Researcher: The target is the bacterial sulfurtransferase TusE: MTDAVPSAKKKLHPVVRTFGGRDVLFDNEGFFNDYEDWDEDIAGVLACESGIATLTDAHWRVIRFLREFYLGHGRAPLNKQLKKGTGMTLVELERLFPDGIKNGARRIAGLPNPKSCT

The starting nanobody, numbered sequentially, is: QVQLQESGGGLVQAGGSLRLSCAASGTLINIVQKGWYRQAPGKERELVASIRGDGSIEYADSVKGRFTISRDNAKNTVYLQMNSLKPEDTAVYYCAVKLRIEGPRPYNRFYWGQGTQVTVSS

Predicted structure:
Amino acid sequence: MTDAVPSAKKKLHPVVRTFGGRDVLFDNEGFFNDYEDWDEDIAGVLACESGIATLTDAHWRVIRFLREFYLGHGRAPLNKQLKKGTGMTLVELERLFPDGIKNGARRIAGLPNPKSCT
Amino acid sequence: QVQLQESGGGLVQAGGSLRLSCAASGTLINIVQKGWYRQAPGKERELVASIRGDGSIEYADSVKGRFTISRDNAKNTVYLQMNSLKPEDTAVYYCAVKLRIEGPRPYNRFYWGQGTQVTVSS
């Protein structure tokens, strides 16, 4: 156990990371610290890190739904709400986002970790 | 463009105190957040403390109760009072502002100071 301390011992440890020449503040679980720091160019870079070469219209439908839901509710949607809001099955969602909904779609959408929402 | 001028770093013994200052000049409209960040060698730059335009404040958990951020809007200056310093607080401390860049697709962008070394000896 060297300099990399697991986040379970420290509640919030936001760090700066650089994407395409822009600095963005992330929490220690890899989520945006502030949802207003996001833009579509950064979303494209994050998608590439998650194995998505190009964000298609289907990807953007999910991303927009997640962002709109967060703005209205301050939290992540339930799976039922996500399926209804996007018109997609969980299989389709998992195919679109190889890293899943939380670590893939939500991260690419630039939304804060649900545990650290303020 | 924004220019940030930091001062107050140095060498201090564990348990001691330092006060950092950061004066902002240049294009100062659309600043939405000011803050202090730090980076130790081989580590990522991390948030220490920030203050938004509405006065709301965020601290890293590792500094809560020991560090205090404040501002003087008349001087366009932000301060960091660091008390009960520990060797693990040793780092280069950066002042930063976050500006809202307007346009067809608005976004936030960080601007950084040059950094000031804080070294806490045991």

Modeller: All structures and binding effects here are computed, not measured.

Researcher: Is the Arg100Lys + Asn108Asp variant expected to keep, gain or lose binding?

Modeller: It is predicted to lose heavily, with no reliable pose. Both starting CDR3 residues hydrogen-bond to the backbone of target Glu36, and Asn108 also bonds to target Asp37. Aspartate cannot donate those bonds and brings negative charge to an acidic patch, though the lysine may contribute too.

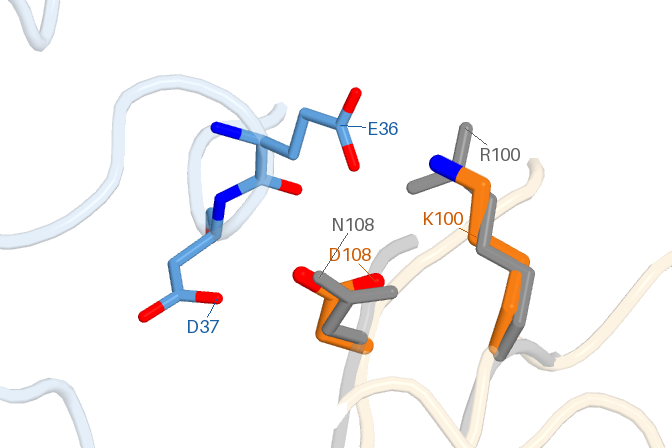
Arg100Lys + Asn108Asp overlaid on the starting pose near target Glu36 and Asp37, with old side chains gray, new ones orange and target residues blue. Throughout, dashed lines are the polar contacts of just the one model drawn; the discussion ignores those that don't recur across predictions.

Researcher: How would you classify Arg105Val + Phe110Gln?

Modeller: As strongly affinity-reducing in the prediction, which finds no convincing complex. Valine cannot make Arg105's salt bridge to target Asp41, and glutamine removes the ring resting against target Asp23. Either loss could be responsible.

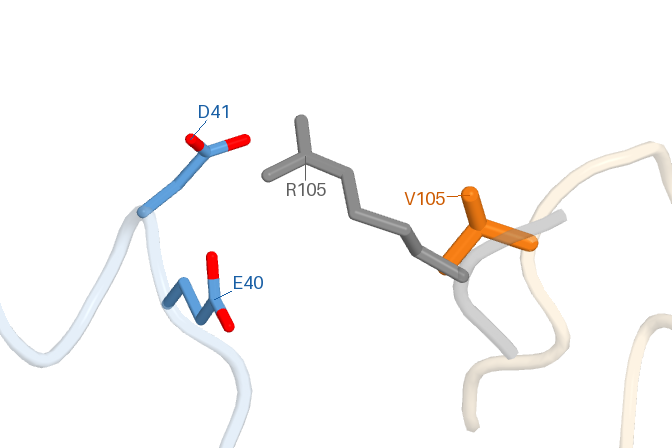
Arg105Val overlaid on the starting pose near target Glu40 and Asp41.

Researcher: Is binding preserved, improved or reduced following Lys98His?

Modeller: Predicted binding is greatly reduced, and the pose becomes uncertain. Lys98 in CDR3 forms salt bridges with target Asp34 and Asp37. Histidine is shorter and mostly uncharged, so it probably cannot hold that acidic pair.

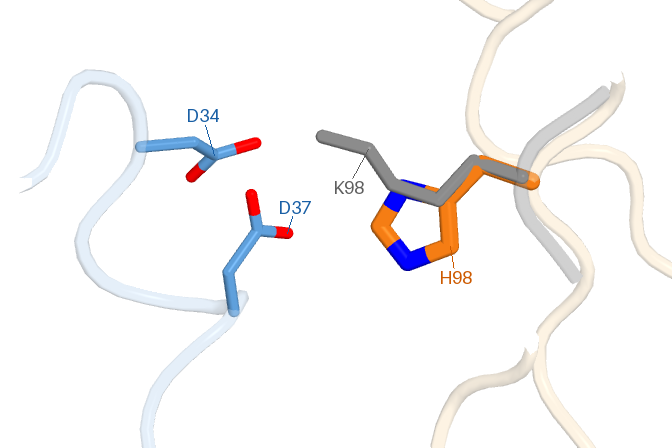
Lys98His overlaid on the starting pose near target Asp34 and Asp37.

Researcher: Will Arg100Ser + Tyr107Ile bind worse?

Modeller: Yes, far worse by prediction, without a dependable pose. Serine likely falls short of the target's Glu36 backbone, while isoleucine replaces a CDR3 ring lying against target Arg22 and Asp39. Their effects cannot be separated.

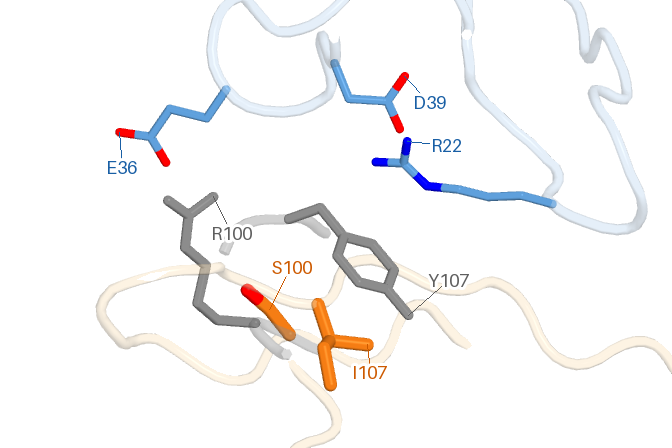
Tyr107Ile + Arg100Ser near target Arg22, Glu36 and Asp39.

Researcher: Should Arg100Tyr + Phe110Leu keep, gain or lose binding?

Modeller: A large loss is expected, with no settled placement. Tyrosine removes a positive charge near target Glu36, and leucine offers target Asp23 no flat ring. Either might matter.

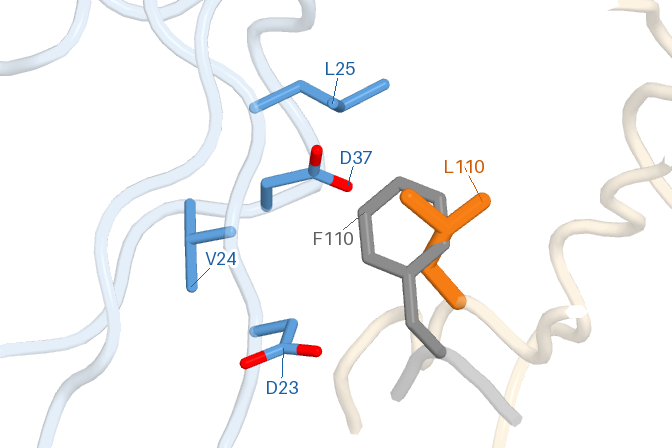
Phe110Leu near target Asp23, Leu25 and Asp37.

Researcher: Where does Arg52Lys + Lys98His fall?

Modeller: It is modelled as sharply affinity-reducing, with no trustworthy pose. Lysine keeps the charge with which CDR2's Arg52 pairs with target Asp34. However, Lys98His alone already has this effect, so we learn little about position 52.

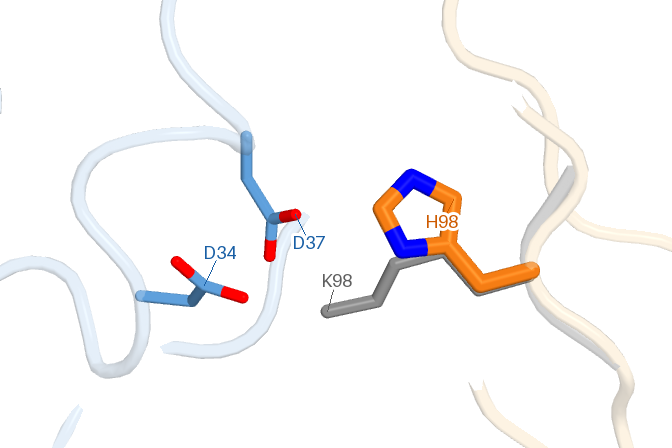
Lys98His overlaid on the starting pose beside target Asp34 and Asp37.

Researcher: What happens to binding after Phe110Tyr?

Modeller: It is greatly reduced in the model, which cannot place the binder confidently. Only a hydroxyl is added to the ring touching target Asp23. I infer that the site has little room for it, or that burying it is costly.

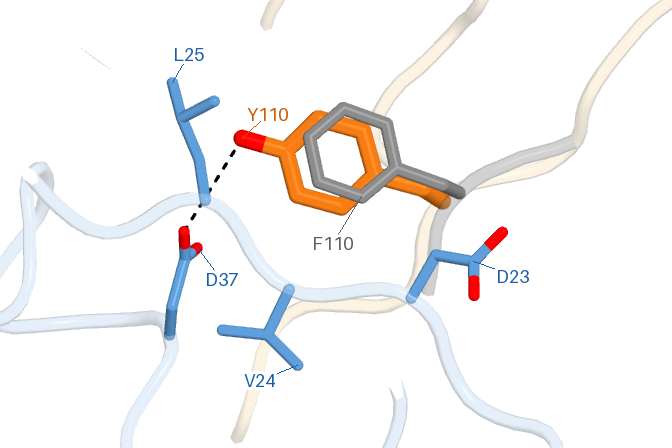
Phe110Tyr near target Asp23, Val24, Leu25 and Asp37.

Researcher: Does Glu58Gln + Arg109Tyr bind worse?

Modeller: No, it is predicted to bind better and becomes the incumbent. In CDR2, Gln58 keeps the hydrogen bond to target Asn33 while shedding negative charge. In CDR3, Tyr109 rests against target Arg22, whereas arginine had no stable contact and may have been repelled. Either could explain the gain. It comes despite losing the binder's Arg105 bridge to Asp41, Lys98 packing on Asp37 and Asn108 bond to Glu36.

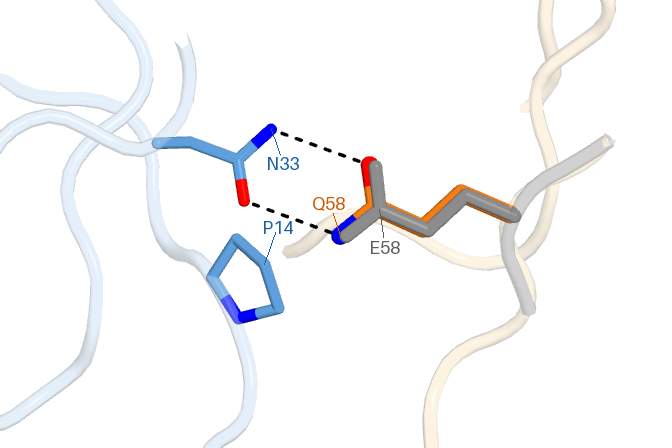
Glu58Gln near target Pro14 and Asn33.

Researcher: Would Arg52Tyr + Tyr107Leu keep, gain or lose binding?

Modeller: A gain is predicted, and both substitutions carry forward. Tyr52 trades the salt bridge to target Asp34 for packing against it and hydrogen bonds to it and Asn33. Leu107 touches target Arg22 and Asp39, where the incumbent's tyrosine reached only Arg22. The binder's Asn108 also gains a backbone hydrogen bond to Arg22. The fit seems closer, but neither substitution can take sole credit.

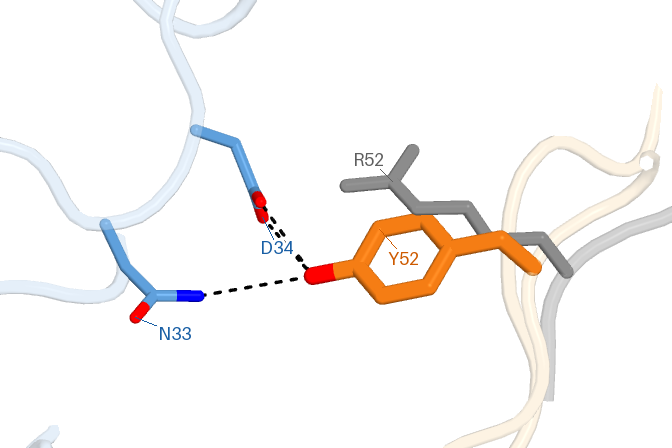
Arg52Tyr near target Asn33 and Asp34.

Researcher: How does Gln58Glu + Leu107Tyr classify?

Modeller: Strongly affinity-reducing by prediction, with no credible pose. It restores a negative charge beside target Asn33 and a bulkier ring by target Arg22 and Asp39. Both residues worked in the starting design, so their value apparently depends on their neighbours.

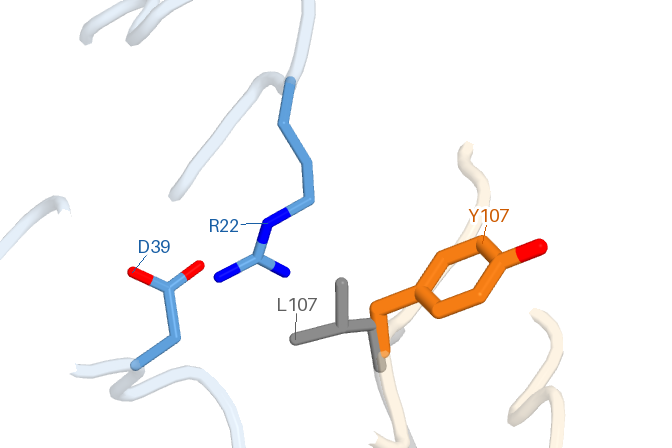
Leu107Tyr overlaid on the incumbent's pose near target Arg22 and Asp39.

Researcher: Does Arg100Gly preserve, improve or reduce binding?

Modeller: It greatly reduces computed binding and leaves the pose unresolved. The incumbent's Arg100 forms a salt bridge with target Glu36. Glycine removes that side chain and may also loosen CDR3.

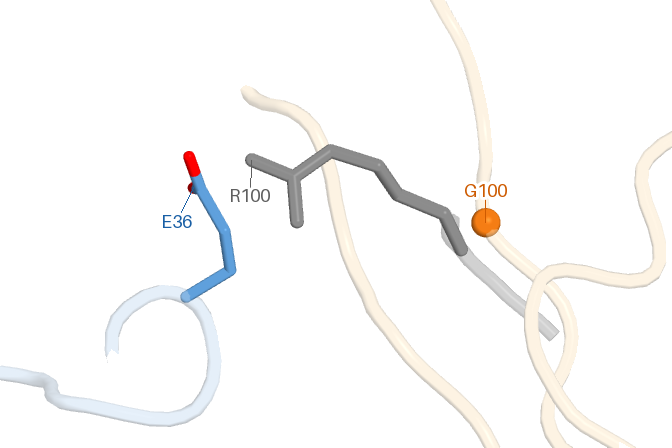
Arg100Gly overlaid on the incumbent's pose near target Glu36.

Researcher: Is Asn108Gly + Phe110Glu going to bind worse?

Modeller: Yes, much worse in the prediction, with no reliable complex. Asn108 bonds to target Arg22 through the backbone and also to target Asp37. Glycine drops its amide side chain, while glutamate puts a like charge beside target Asp23. Both are plausible causes.

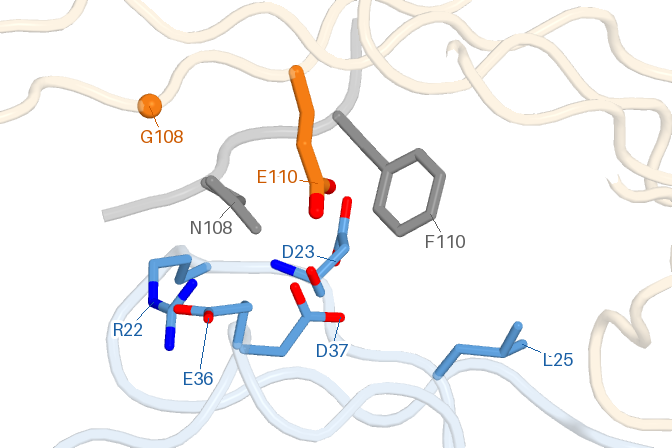
Phe110Glu + Asn108Gly overlaid on the incumbent's pose near target Arg22, Asp23 and Asp37.

Researcher: Is Ile29Thr likely to keep, gain or lose binding?

Modeller: It is predicted to gain, making it the new incumbent. Neither residue at this CDR1 position steadily touches the target, and the binder's Arg100 loses its bridge to Glu36. The contacts do not explain the improvement.

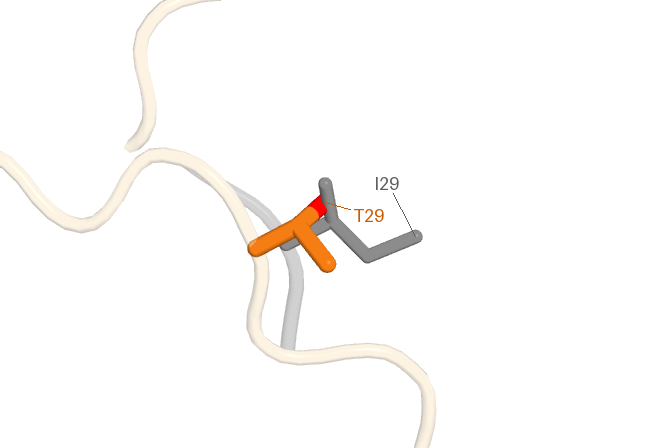
Ile29Thr, with no target residue near enough to draw.

Researcher: Which class does Arg105Lys belong in?

Modeller: Roughly neutral for predicted affinity, so the incumbent stays. Arg105 now pairs with target Asp39 and Asp41, while lysine retains only Asp41. A positive charge reaching this patch seems sufficient.

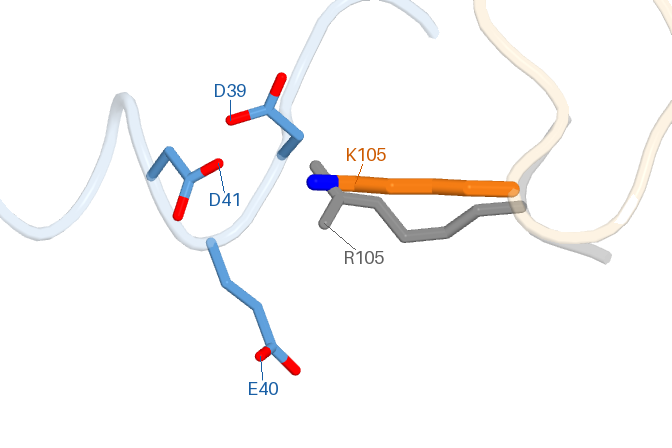
Arg105Lys near target Asp39, Glu40 and Asp41.

Researcher: How does binding fare following Arg105Trp + Leu107Asp?

Modeller: It is expected to be severely reduced, with no secure pose. Tryptophan cannot form the salt bridges to target Asp39 and Asp41, and aspartate replaces leucine's packing with a negative charge near Asp39. Both plausibly clash with this acidic stretch.

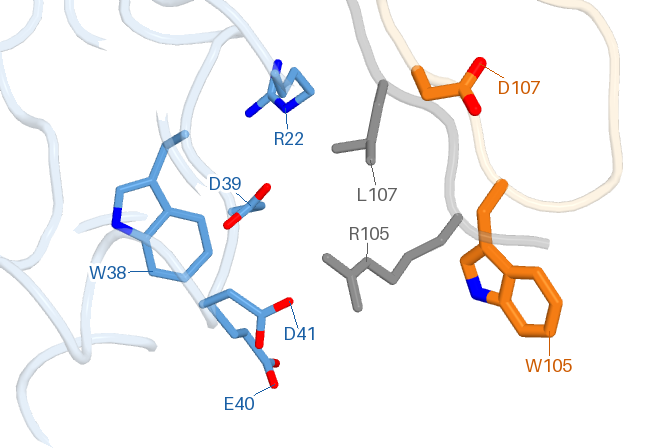
Arg105Trp + Leu107Asp overlaid on the incumbent's pose near target Arg22, Asp39 and Asp41.

Researcher: Would Leu107Lys + Phe110His bind worse?

Modeller: Yes, far worse by prediction, although it keeps a pose. Lys107 still packs against target Arg22 and Asp39 and adds a salt bridge to Asp39. His110 still touches target Asp23 and adds a hydrogen bond to its backbone. The binder's Arg100 regains Glu36, while its Asp61 stops packing against target Lys11. These contacts hardly explain the drop, but the new polar groups may cost more to strip of water than their bonds repay.

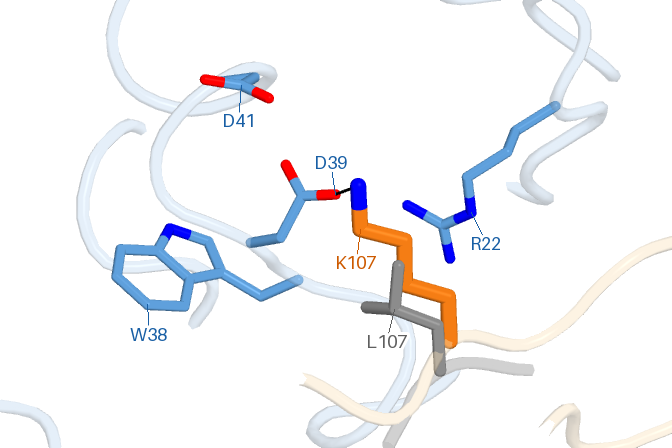
Leu107Lys near target Arg22, Trp38, Asp39 and Asp41.

Researcher: Is Gln58Val expected to keep, gain or lose binding?

Modeller: A clear loss is predicted, so the incumbent stands. Valine makes no lasting target contact, and the missing hydrogen bond to target Asn33 is the likely reason.

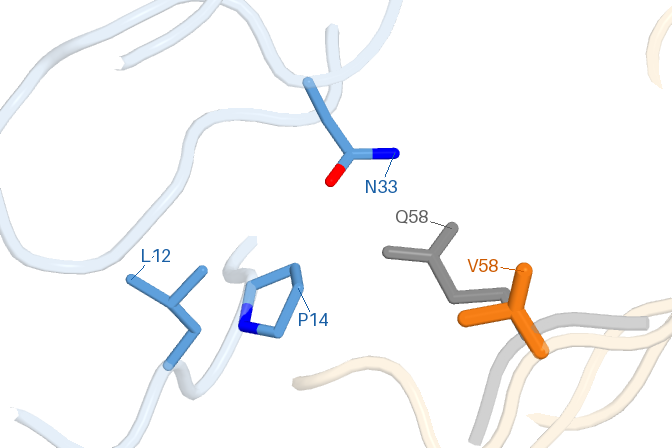
Gln58Val near target Leu12, Pro14 and Asn33.

Researcher: Which design is best overall?

Modeller: The one carrying Ile29Thr + Arg52Tyr + Glu58Gln + Tyr107Leu + Arg109Tyr. It has a confidently modelled interface and far better predicted binding than the start.

Its sequence is: QVQLQESGGGLVQAGGSLRLSCAASGTLTNIVQKGWYRQAPGKERELVASIYGDGSIQYADSVKGRFTISRDNAKNTVYLQMNSLKPEDTAVYYCAVKLRIEGPRPLNYFYWGQGTQVTVSS

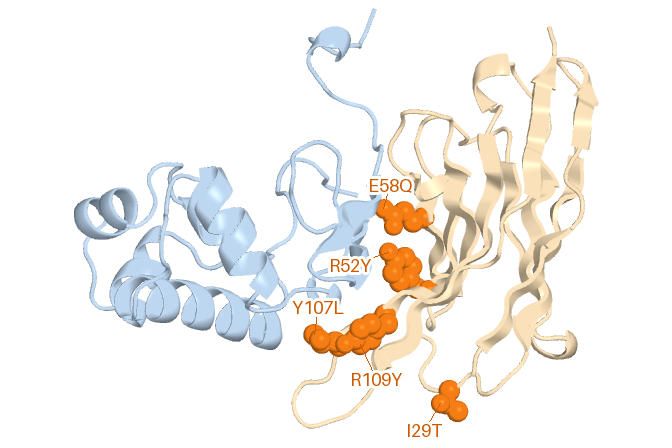
The final complex, with the target pale blue, the binder pale orange and the substituted side chains as orange spheres.

Researcher: What does this target want from a binder?

Modeller: The predictions favor positive charge facing its aspartates: binder Lys98 at Asp34 and Asp37, and arginine or lysine at 105 near Asp41. They favor hydrogen-bonding side chains too, with Tyr52 and Gln58 at target Asn33 and Asn108 at target Asp37. Binder Leu107 and Tyr109 pack against target Arg22, and Phe110 against Asp23. Support for the choices at 52, 107, 108 and 109 comes only from paired substitutions. Arg100 is worth keeping and Thr29 is favored, although neither has a steady final contact.

The framework also carries the interface, though it is never varied. Binder Tyr37, Glu44, Arg45, Leu47, Asp61 and Trp112 meet the target's Lys11 to Val16 stretch, Asp23 and Leu25, partly through backbone hydrogen bonds.

The predictions argue against histidine at 98, glycine at 100, valine at 58 and even a small change to Phe110. Every variant adding an acidic residue to the interface also fares badly, albeit always alongside another substitution. Extra polar contacts alone are no guarantee of better predicted binding.